Side-chain swaps in a minibinder against a YopX domain protein

The target is the YopX protein domain-containing protein.

Target sequence: MKTENIKFKAKKTLDGKWIKGDLVHHKDSDNVWMTDFEKRLTSPIDPSTICQFTGLKDCKGNEIWEHDLLQSRETRAISEVVWDENGGFIIKNSAGGGYLLNFLGSILSVFNFKVVGNKFDKEK

Starting binder: NNEPTEDKTLDVFNAQGIPVRITMRPPKSFPLEELMKRYKDDPDLFLMQLIIKLKQTGSEFDIEEQ

Predicted complex (target, then binder):
Amino acid sequence: MKTENIKFKAKKTLDGKWIKGDLVHHKDSDNVWMTDFEKRLTSPIDPSTICQFTGLKDCKGNEIWEHDLLQSRETRAISEVVWDENGGFIIKNSAGGGYLLNFLGSILSVFNFKVVGNKFDKEK
Amino acid sequence: NNEPTEDKTLDVFNAQGIPVRITMRPPKSFPLEELMKRYKDDPDLFLMQLIIKLKQTGSEFDIEEQ
Repeated sequence: MKTENIKFKAKKTLDGKWIKGDLVHHKDSDNVWMTDFEKRLTSPIDPSTICQFTGLKDCKGNEIWEHDLLQSRETRAISEVVWDENGGFIIKNSAGGGYLLNFLGSILSVFNFKVVGNKFDKEK
Repeated sequence: NNEPTEDKTLDVFNAQGIPVRITMRPPKSFPLEELMKRYKDDPDLFLMQLIIKLKQTGSEFDIEEQ
């Protein structure tokens, strides 16, 4: 297991900016915090914006995160990276809302995907 | 029998509305009609599934924007 691939990002509730690091749950509430890798600061975050690192990179070498928007060179389609309940990252076609049920890691050899954004980039 | 039967060509639109031509040499057992039927309401998903299936069967194919 590669610990450097076990990481998360989310939006801080206080300023809406991204924080990357370790996810911290507290038993006393639905409150969720993150500890920044570099600054060792712990901040409350919006749980609906939690994005897990997939452990995968796009065709340009950029890290692929949960809820990233990927564009296929072959089809020009833009799809969102989502977690499937059956235990893997898949993509959801943004235009039609259909799911490609093949695991993301399997289809990265089929399509030349490029990260073009994240679902939450328009949130403060 | 997975040997190619003959070249097939599809003309479709990609997600940006650009016409693309897909030329392929699929095996006889290739489920083209099933894919077209299953994904008739989602042409972007159809195109992705088609490419996946072509690769899975080892079929020769080419995709060219027109």

Every structure and binding outcome here comes from computation, not from experiment.

Trial 1. In the binder's second helix, aspartate 44 goes to tyrosine and isoleucine 52 to glutamine. Asp44 rests on target Ala77, and Ile52 on target Leu100 and Phe111. Entry note: this variant is predicted to bind far less tightly than the starting design, which remains the parent sequence. No reliable binding arrangement emerges. A polar amide may suit the hydrophobic patch poorly, or tyrosine may be too bulky.

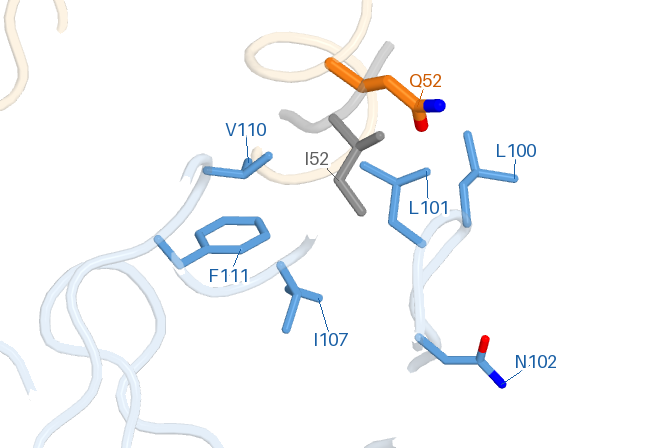
Isoleucine 52 to glutamine near target Leu100 and Phe111, with the old side chain gray, the new one orange and target residues blue. These views use one predicted model apiece and draw its polar contacts as dashes; a bond that most other predictions lack is treated as absent in the text.

Trial 2. Valine 20, on the binder's second strand and without lasting target contact, goes to phenylalanine. Through this swap, predicted affinity rises, and the variant becomes the parent sequence. The ring reaches target Thr75 and Arg76, probably covering surface that valine cannot. Nearby, binder Asn14 and Gln16 gain hydrogen bonds to the target backbone and binder Ile18 meets target Arg76, while binder Ala15 loses its backbone hydrogen bond.

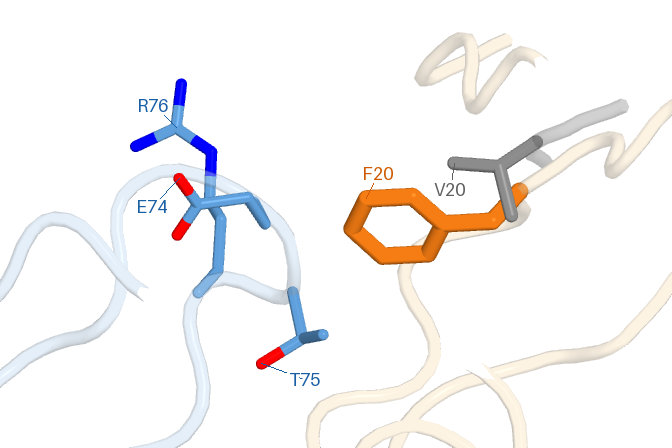
Valine 20 to phenylalanine, beside target Glu74, Thr75 and Arg76.

Trial 3. Methionine 48 goes to isoleucine in the binder's second helix. Met48 sits among target Ile91, Leu100, Phe111 and Phe113. My reading of the prediction is that the swap greatly weakens binding, so the parent sequence stays. The binder cannot be placed with confidence. Hydrophobicity alone seems insufficient: this cluster may need methionine's flexible reach, which the shorter, branched isoleucine lacks.

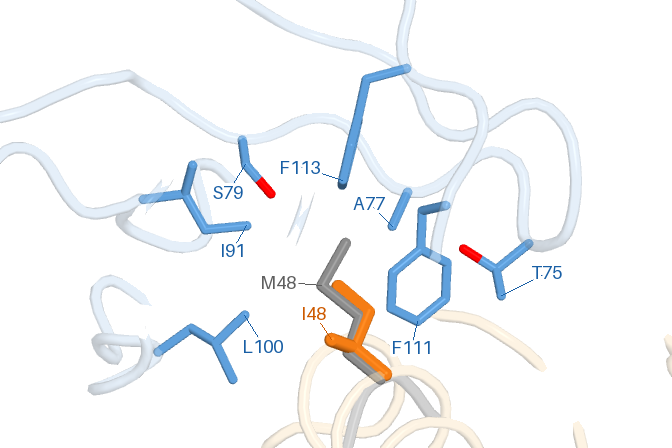
Methionine 48 to isoleucine, among target Ile91, Leu100, Phe111 and Phe113.

Trial 4. Arginine 38 goes to isoleucine in the binder's first helix, and isoleucine 63 to leucine on its third strand. Arg38 has no regular target partner, and Ile63 only grazes target Glu74. Computationally, this binder compares favorably with the parent sequence, and both swaps carry forward. Leu63 settles against Glu74, while Ile38 stays off the interface. Binder Asp42 gains contact with target Gly96, and binder Leu45 leaves target Gly98 and Tyr99. Leucine's shape may fit better, but neither swap is tested alone.

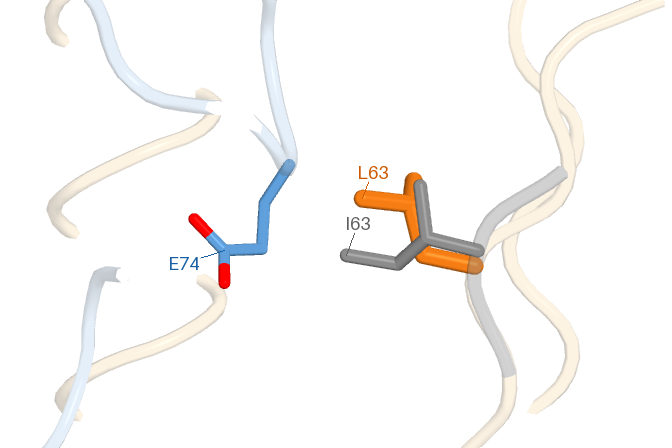
Isoleucine 63 to leucine, next to target Glu74.

Trial 5. The binder's aspartate 44 goes to lysine and isoleucine 52 to glutamate. Asp44 touches target Ala77, and Ile52 touches target Leu100 and Phe111. In this variant, modelled binding is much weaker than in the parent sequence, which is kept. There is no trustworthy complex to inspect. Burying a carboxylate against hydrophobic residues is probably costly, and the charge reversal at 44 may contribute.

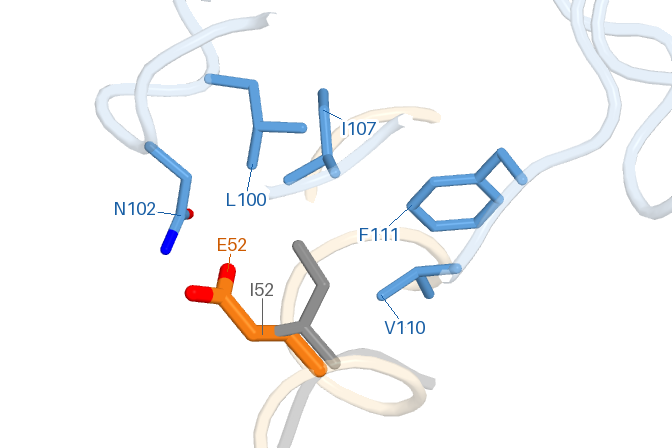
Isoleucine 52 to glutamate, overlaid on the earlier design's pose, near target Leu100 and Phe111.

Trial 6. Leucine 45, which leans from the binder's second helix onto target Leu100, goes to methionine. Entry note: the variant is predicted to bind far less tightly than the parent sequence and is dropped. Met45 still meets Leu100, and binder Lys55 gains a hydrogen bond to the backbone of target Val110. However, binder Asp42 loses target Gly96 and Gly98, and binder Met48 loses Leu100. Leucine's compact branching may help seat its neighbors.

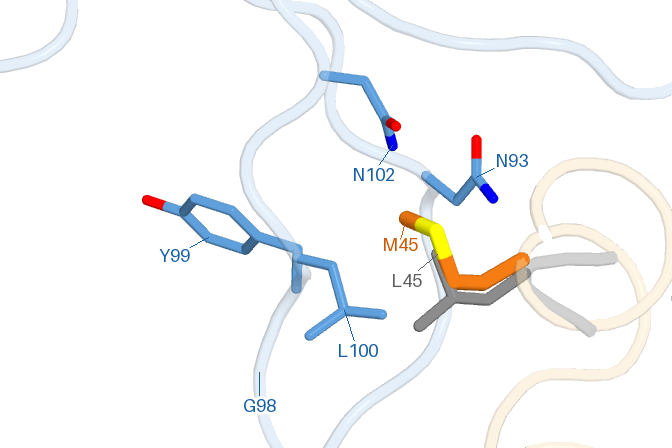
Leucine 45 to methionine, near target Gly98, Tyr99 and Leu100.

Trial 7. The binder's leucine 45, again starting against target Leu100, goes to phenylalanine. With this swap, computed affinity falls sharply, and the parent sequence stands. The ring touches target Asn93, Gly98 and Leu100, and hydrogen bonds appear elsewhere to target Ser94 and Asn102. Yet binder Asp42 again lets go of target Gly96 and Gly98, and binder Met48 loses target Ile91. The new contacts seem to displace more useful ones.

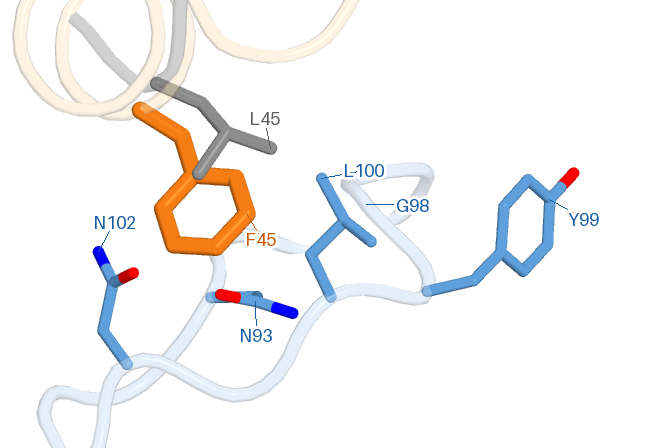
Leucine 45 to phenylalanine, near target Asn93, Gly98 and Leu100.

Trial 8. In the binder, glutamine 16 goes to methionine, lysine 55 to phenylalanine and glutamate 65 to arginine. Loop residue Gln16 hydrogen-bonds to the backbone of target Arg76, helical Lys55 touches target Val110, and Glu65 on the third strand forms a salt bridge with Arg76. I take the prediction to mean much weaker binding, and nothing carries forward. No dependable placement is found. Turning the salt bridge into a meeting of positive charges is a plausible cause, though not an isolated one.

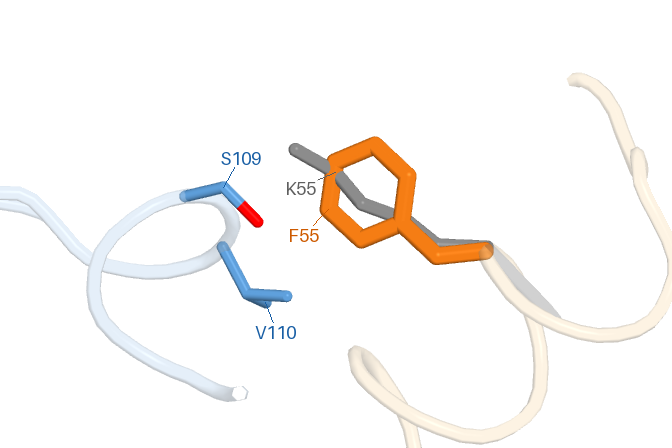
Lysine 55 to phenylalanine, overlaid on the earlier design's pose, beside target Ser109 and Val110.

Trial 9. The binder's aspartate 42 goes to glutamate, leucine 45 to methionine and isoleucine 51 to leucine. Loop residue Asp42 touches target Gly96 and hydrogen-bonds to the backbone of target Gly98; Leu45 and Ile51 meet target Leu100 and Phe111, respectively. Computationally, this binder compares very unfavorably with the parent sequence and is set aside. Its position on the target is uncertain. Each swap is chemically mild, but Met45 already fares badly alone and could account for the loss.

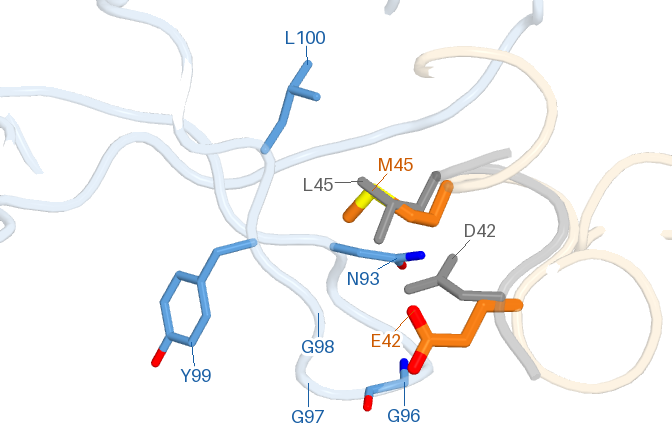
Leucine 45 to methionine and aspartate 42 to glutamate, near target Gly96, Gly98 and Leu100.

Trial 10. Proline 26 goes to valine in a binder loop, with isoleucine 52 to leucine and threonine 57 to asparagine in the second helix. Only Ile52 consistently touches the target, at Leu100 and Phe111. In this variant, predicted binding is weaker than in the parent sequence, which stays. Leu52 keeps those partners and adds target Ile107 and Val110, while Val26 and Asn57 remain off the interface. The contacts do not explain the decline; losing proline might loosen the loop.

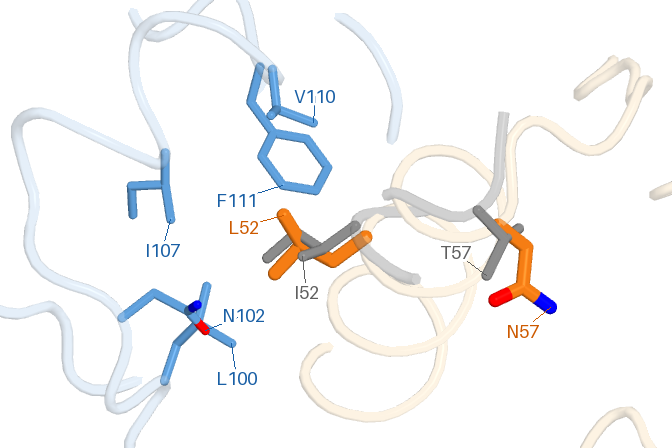
Isoleucine 52 to leucine and threonine 57 to asparagine, with target Leu100, Ile107, Val110 and Phe111.

Trial 11. The binder's methionine 48, nestled among target Ile91, Leu100, Phe111 and Phe113, goes to arginine. Entry note: this variant is expected to bind far less tightly than the parent sequence and is not kept. Arg48 retains Ile91 and Phe111, reaches target Ile107 and hydrogen-bonds to target Asn93 and Asn102, but gives up Leu100 and Phe113. Binder Asp42 shifts to target Ser94 and Ala95. The hydrogen bonds probably cannot repay placing a charge in a hydrophobic cluster.

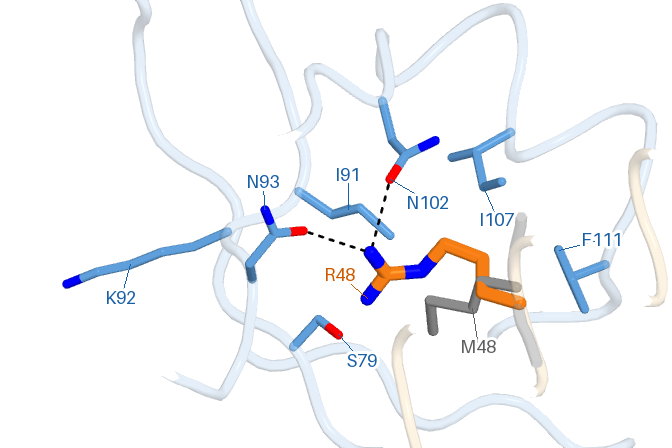
Methionine 48 to arginine, among target Ile91, Asn93, Asn102 and Phe111.

Trial 12. Along the binder's second helix, isoleucine 51 goes to valine, lysine 55 to tyrosine and glutamine 56 to histidine. Ile51 contacts target Phe111, Lys55 contacts target Val110, and Gln56 brushes target Asn102. Through these swaps, predicted affinity drops steeply, leaving the parent sequence in place. No convincing complex results. Valine may fall short of Phe111, or tyrosine may crowd Val110, but their effects cannot be separated.

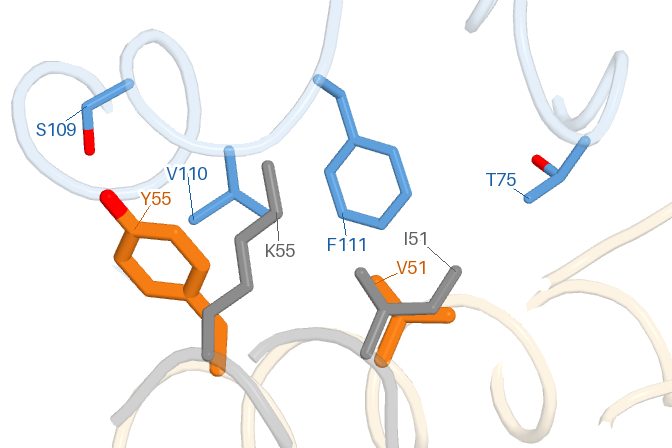
Isoleucine 51 to valine and lysine 55 to tyrosine, near target Val110 and Phe111.

Trial 13. The binder's isoleucine 51 goes to methionine and isoleucine 52 to valine. Both isoleucines lie against target Phe111, and Ile52 also reaches target Leu100. My reading is that the pair leaves predicted binding about unchanged, and the parent sequence is retained. Met51 keeps Phe111 and adds target Glu74 and Val110, while Val52 holds only Phe111. Added reach at one position may offset lost reach at the other, with both staying hydrophobic.

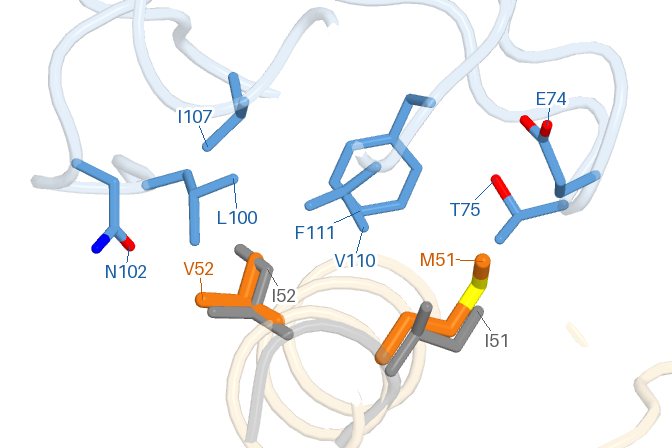
Isoleucine 51 to methionine and isoleucine 52 to valine, with target Glu74, Leu100, Val110 and Phe111.

Trial 14. On the binder's strands, phenylalanine 20 goes to asparagine and glutamate 65 to aspartate. Phe20 covers target Thr75, and Glu65 pairs with target Arg76. Computationally, this binder fares far worse than the parent sequence and is discarded. Its contacts cannot be reliably assigned. Asparagine removes the ring's broad surface, while aspartate keeps the charge but may be too short for the salt bridge.

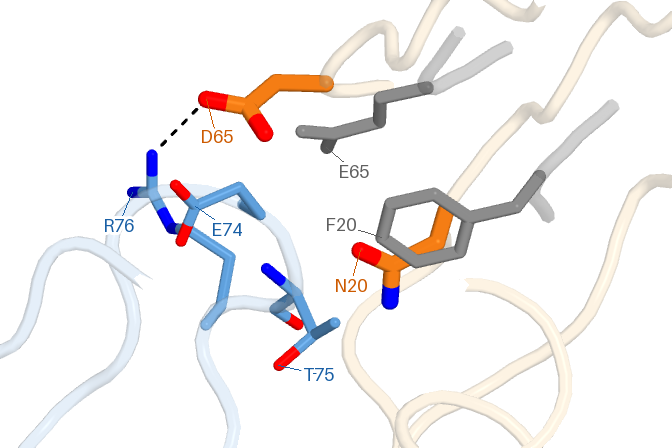
Phenylalanine 20 to asparagine and glutamate 65 to aspartate, beside target Thr75 and Arg76.

Trial 15. The binder's glutamine 16 goes to arginine, lysine 55 to tyrosine and glutamate 65 to aspartate. Gln16 and Glu65 engage target Arg76, and Lys55 rests on target Val110. In this variant, the modelled association is much weaker than in the parent sequence, which continues unchanged. No clear binding mode appears. Adding positive charge near Arg76 while shortening its acidic partner could hurt, as could the ring at 55.

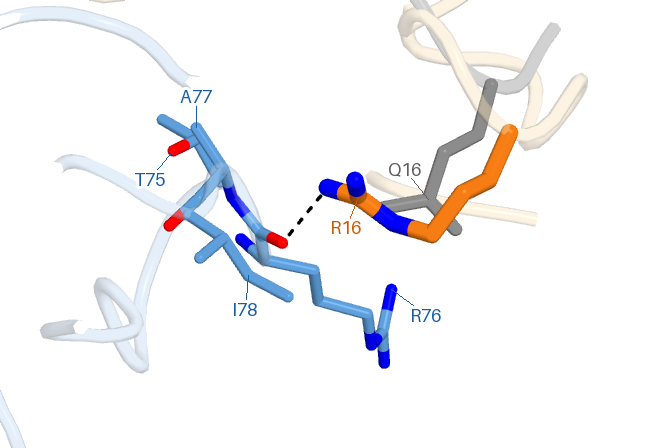
Glutamine 16 to arginine, near target Arg76 and Ala77.

Trial 16. The binder's phenylalanine 20, lying over target Thr75, goes to asparagine, this time alone. Entry note: predicted binding is far looser than for the parent sequence, so the swap is dropped. The binder finds no dependable seat. This swap suffices for a large loss without Asp65, perhaps because asparagine both removes hydrophobic surface and suits a strand poorly.

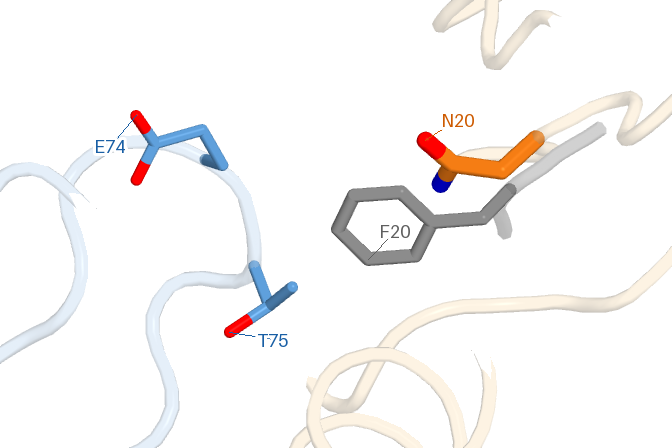
Phenylalanine 20 to asparagine, beside target Glu74 and Thr75.

Trial 17. In the binder, alanine 15 goes to serine, aspartate 42 to asparagine and leucine 63 to glycine. Ala15 skims target Ala95, Asp42 holds target Gly96 and Gly98, and Leu63 meets target Glu74. With these swaps, computed affinity falls a long way, and the parent sequence remains. The complex is too uncertain to read. Neutralizing Asp42 may weaken its hydrogen bonding, while glycine removes a side chain and may destabilize the strand.

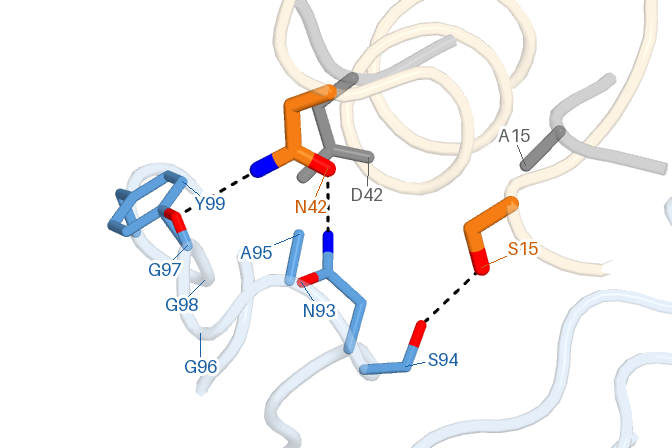
Aspartate 42 to asparagine and alanine 15 to serine, near target Ala95, Gly96 and Gly98.

Trial 18. Lysine 8 goes to glutamate on the binder's first strand, with alanine 15 to glycine and glutamine 16 to tyrosine in the following loop. Lys8 has no steady target partner, Ala15 lightly touches target Ala95, and Gln16 hydrogen-bonds to the backbone of target Arg76. I read the prediction as stronger binding, and this variant becomes the parent sequence. Tyr16 trades the hydrogen bond for packing against target Ala77 and Ala95; Gly15 still skims Ala95, and Glu8 stays off the interface. A ring plausibly suits these small nonpolar residues, though no swap can be credited individually.

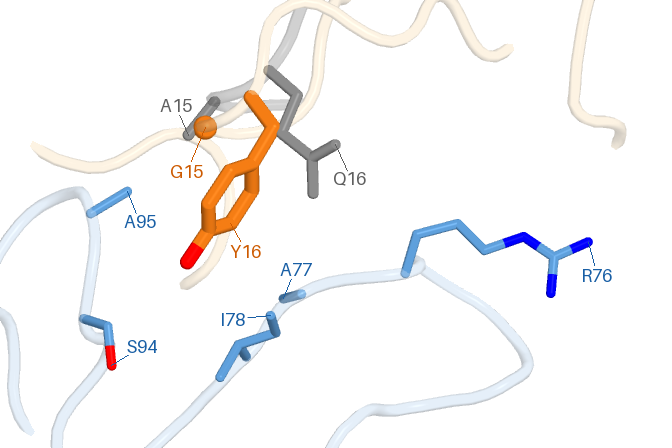
Glutamine 16 to tyrosine and alanine 15 to glycine, near target Arg76, Ala77 and Ala95.

Trial 19. The binder's phenylalanine 20, now touching target Thr75 and Arg76, goes to methionine. Computationally, this binder compares very unfavorably with the parent sequence, which is kept. No credible docked structure emerges. Since the starting design docks with valine here, ring loss may not be the whole explanation; flexible methionine may also support the strand less well than either residue.

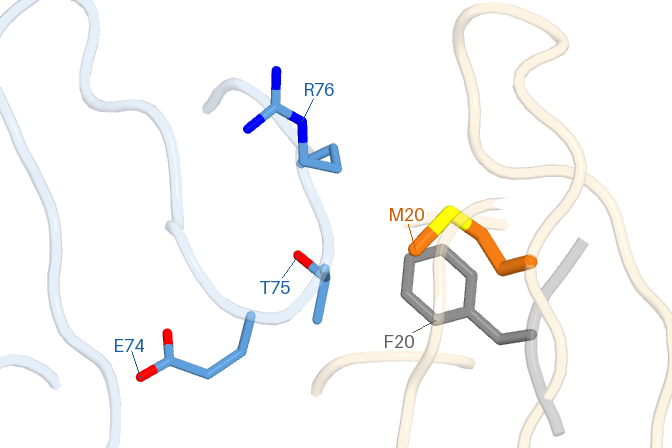
Phenylalanine 20 to methionine, beside target Glu74, Thr75 and Arg76.

The best design overall comes from trial 18 and is predicted, with a confidently modelled interface, to bind far better than the start. It carries Glu8, Gly15, Tyr16, Phe20, Ile38 and Leu63.

Final binder: NNEPTEDETLDVFNGYGIPFRITMRPPKSFPLEELMKIYKDDPDLFLMQLIIKLKQTGSEFDLEEQ

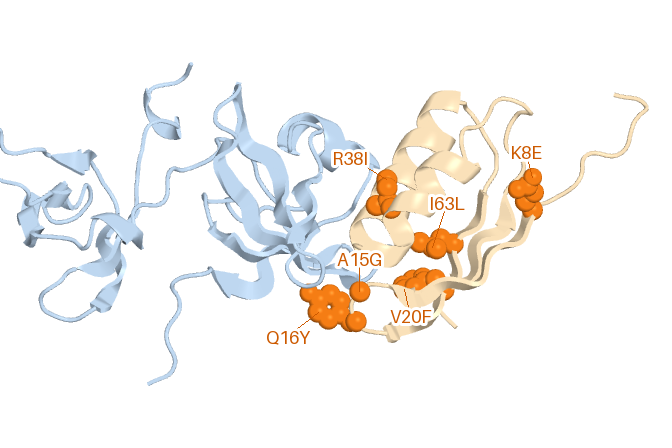
The final complex, with the target pale blue, the binder pale orange and side chains that differ from the start as orange spheres.

The predictions favor a hydrophobic helix face against target Ile91, Leu100, Phe111 and Phe113. On the binder, that means leucine at 45, methionine at 48, and nonpolar side chains at 51 and 52, where methionine paired with valine is tolerated. Binder Asp42 is best left in reach of target Asn93, Gly96 and Gly98.

Along target Glu74 to Ala77, the predictions favor binder Phe20, the only improvement isolated by a single swap. Binder Tyr16, Leu63 and the salt-bridging Glu65 also appear suitable, as does Lys55 against target Val110, although that evidence comes from combined swaps.

They disfavor asparagine or methionine at binder position 20, methionine or phenylalanine at 45, and isoleucine or arginine at 48. Combinations that put polar groups at 52, rings at 55 or positive charge beside target Arg76 also fare poorly. Extra contacts alone do not ensure tighter predicted binding, especially when they disturb neighboring ones.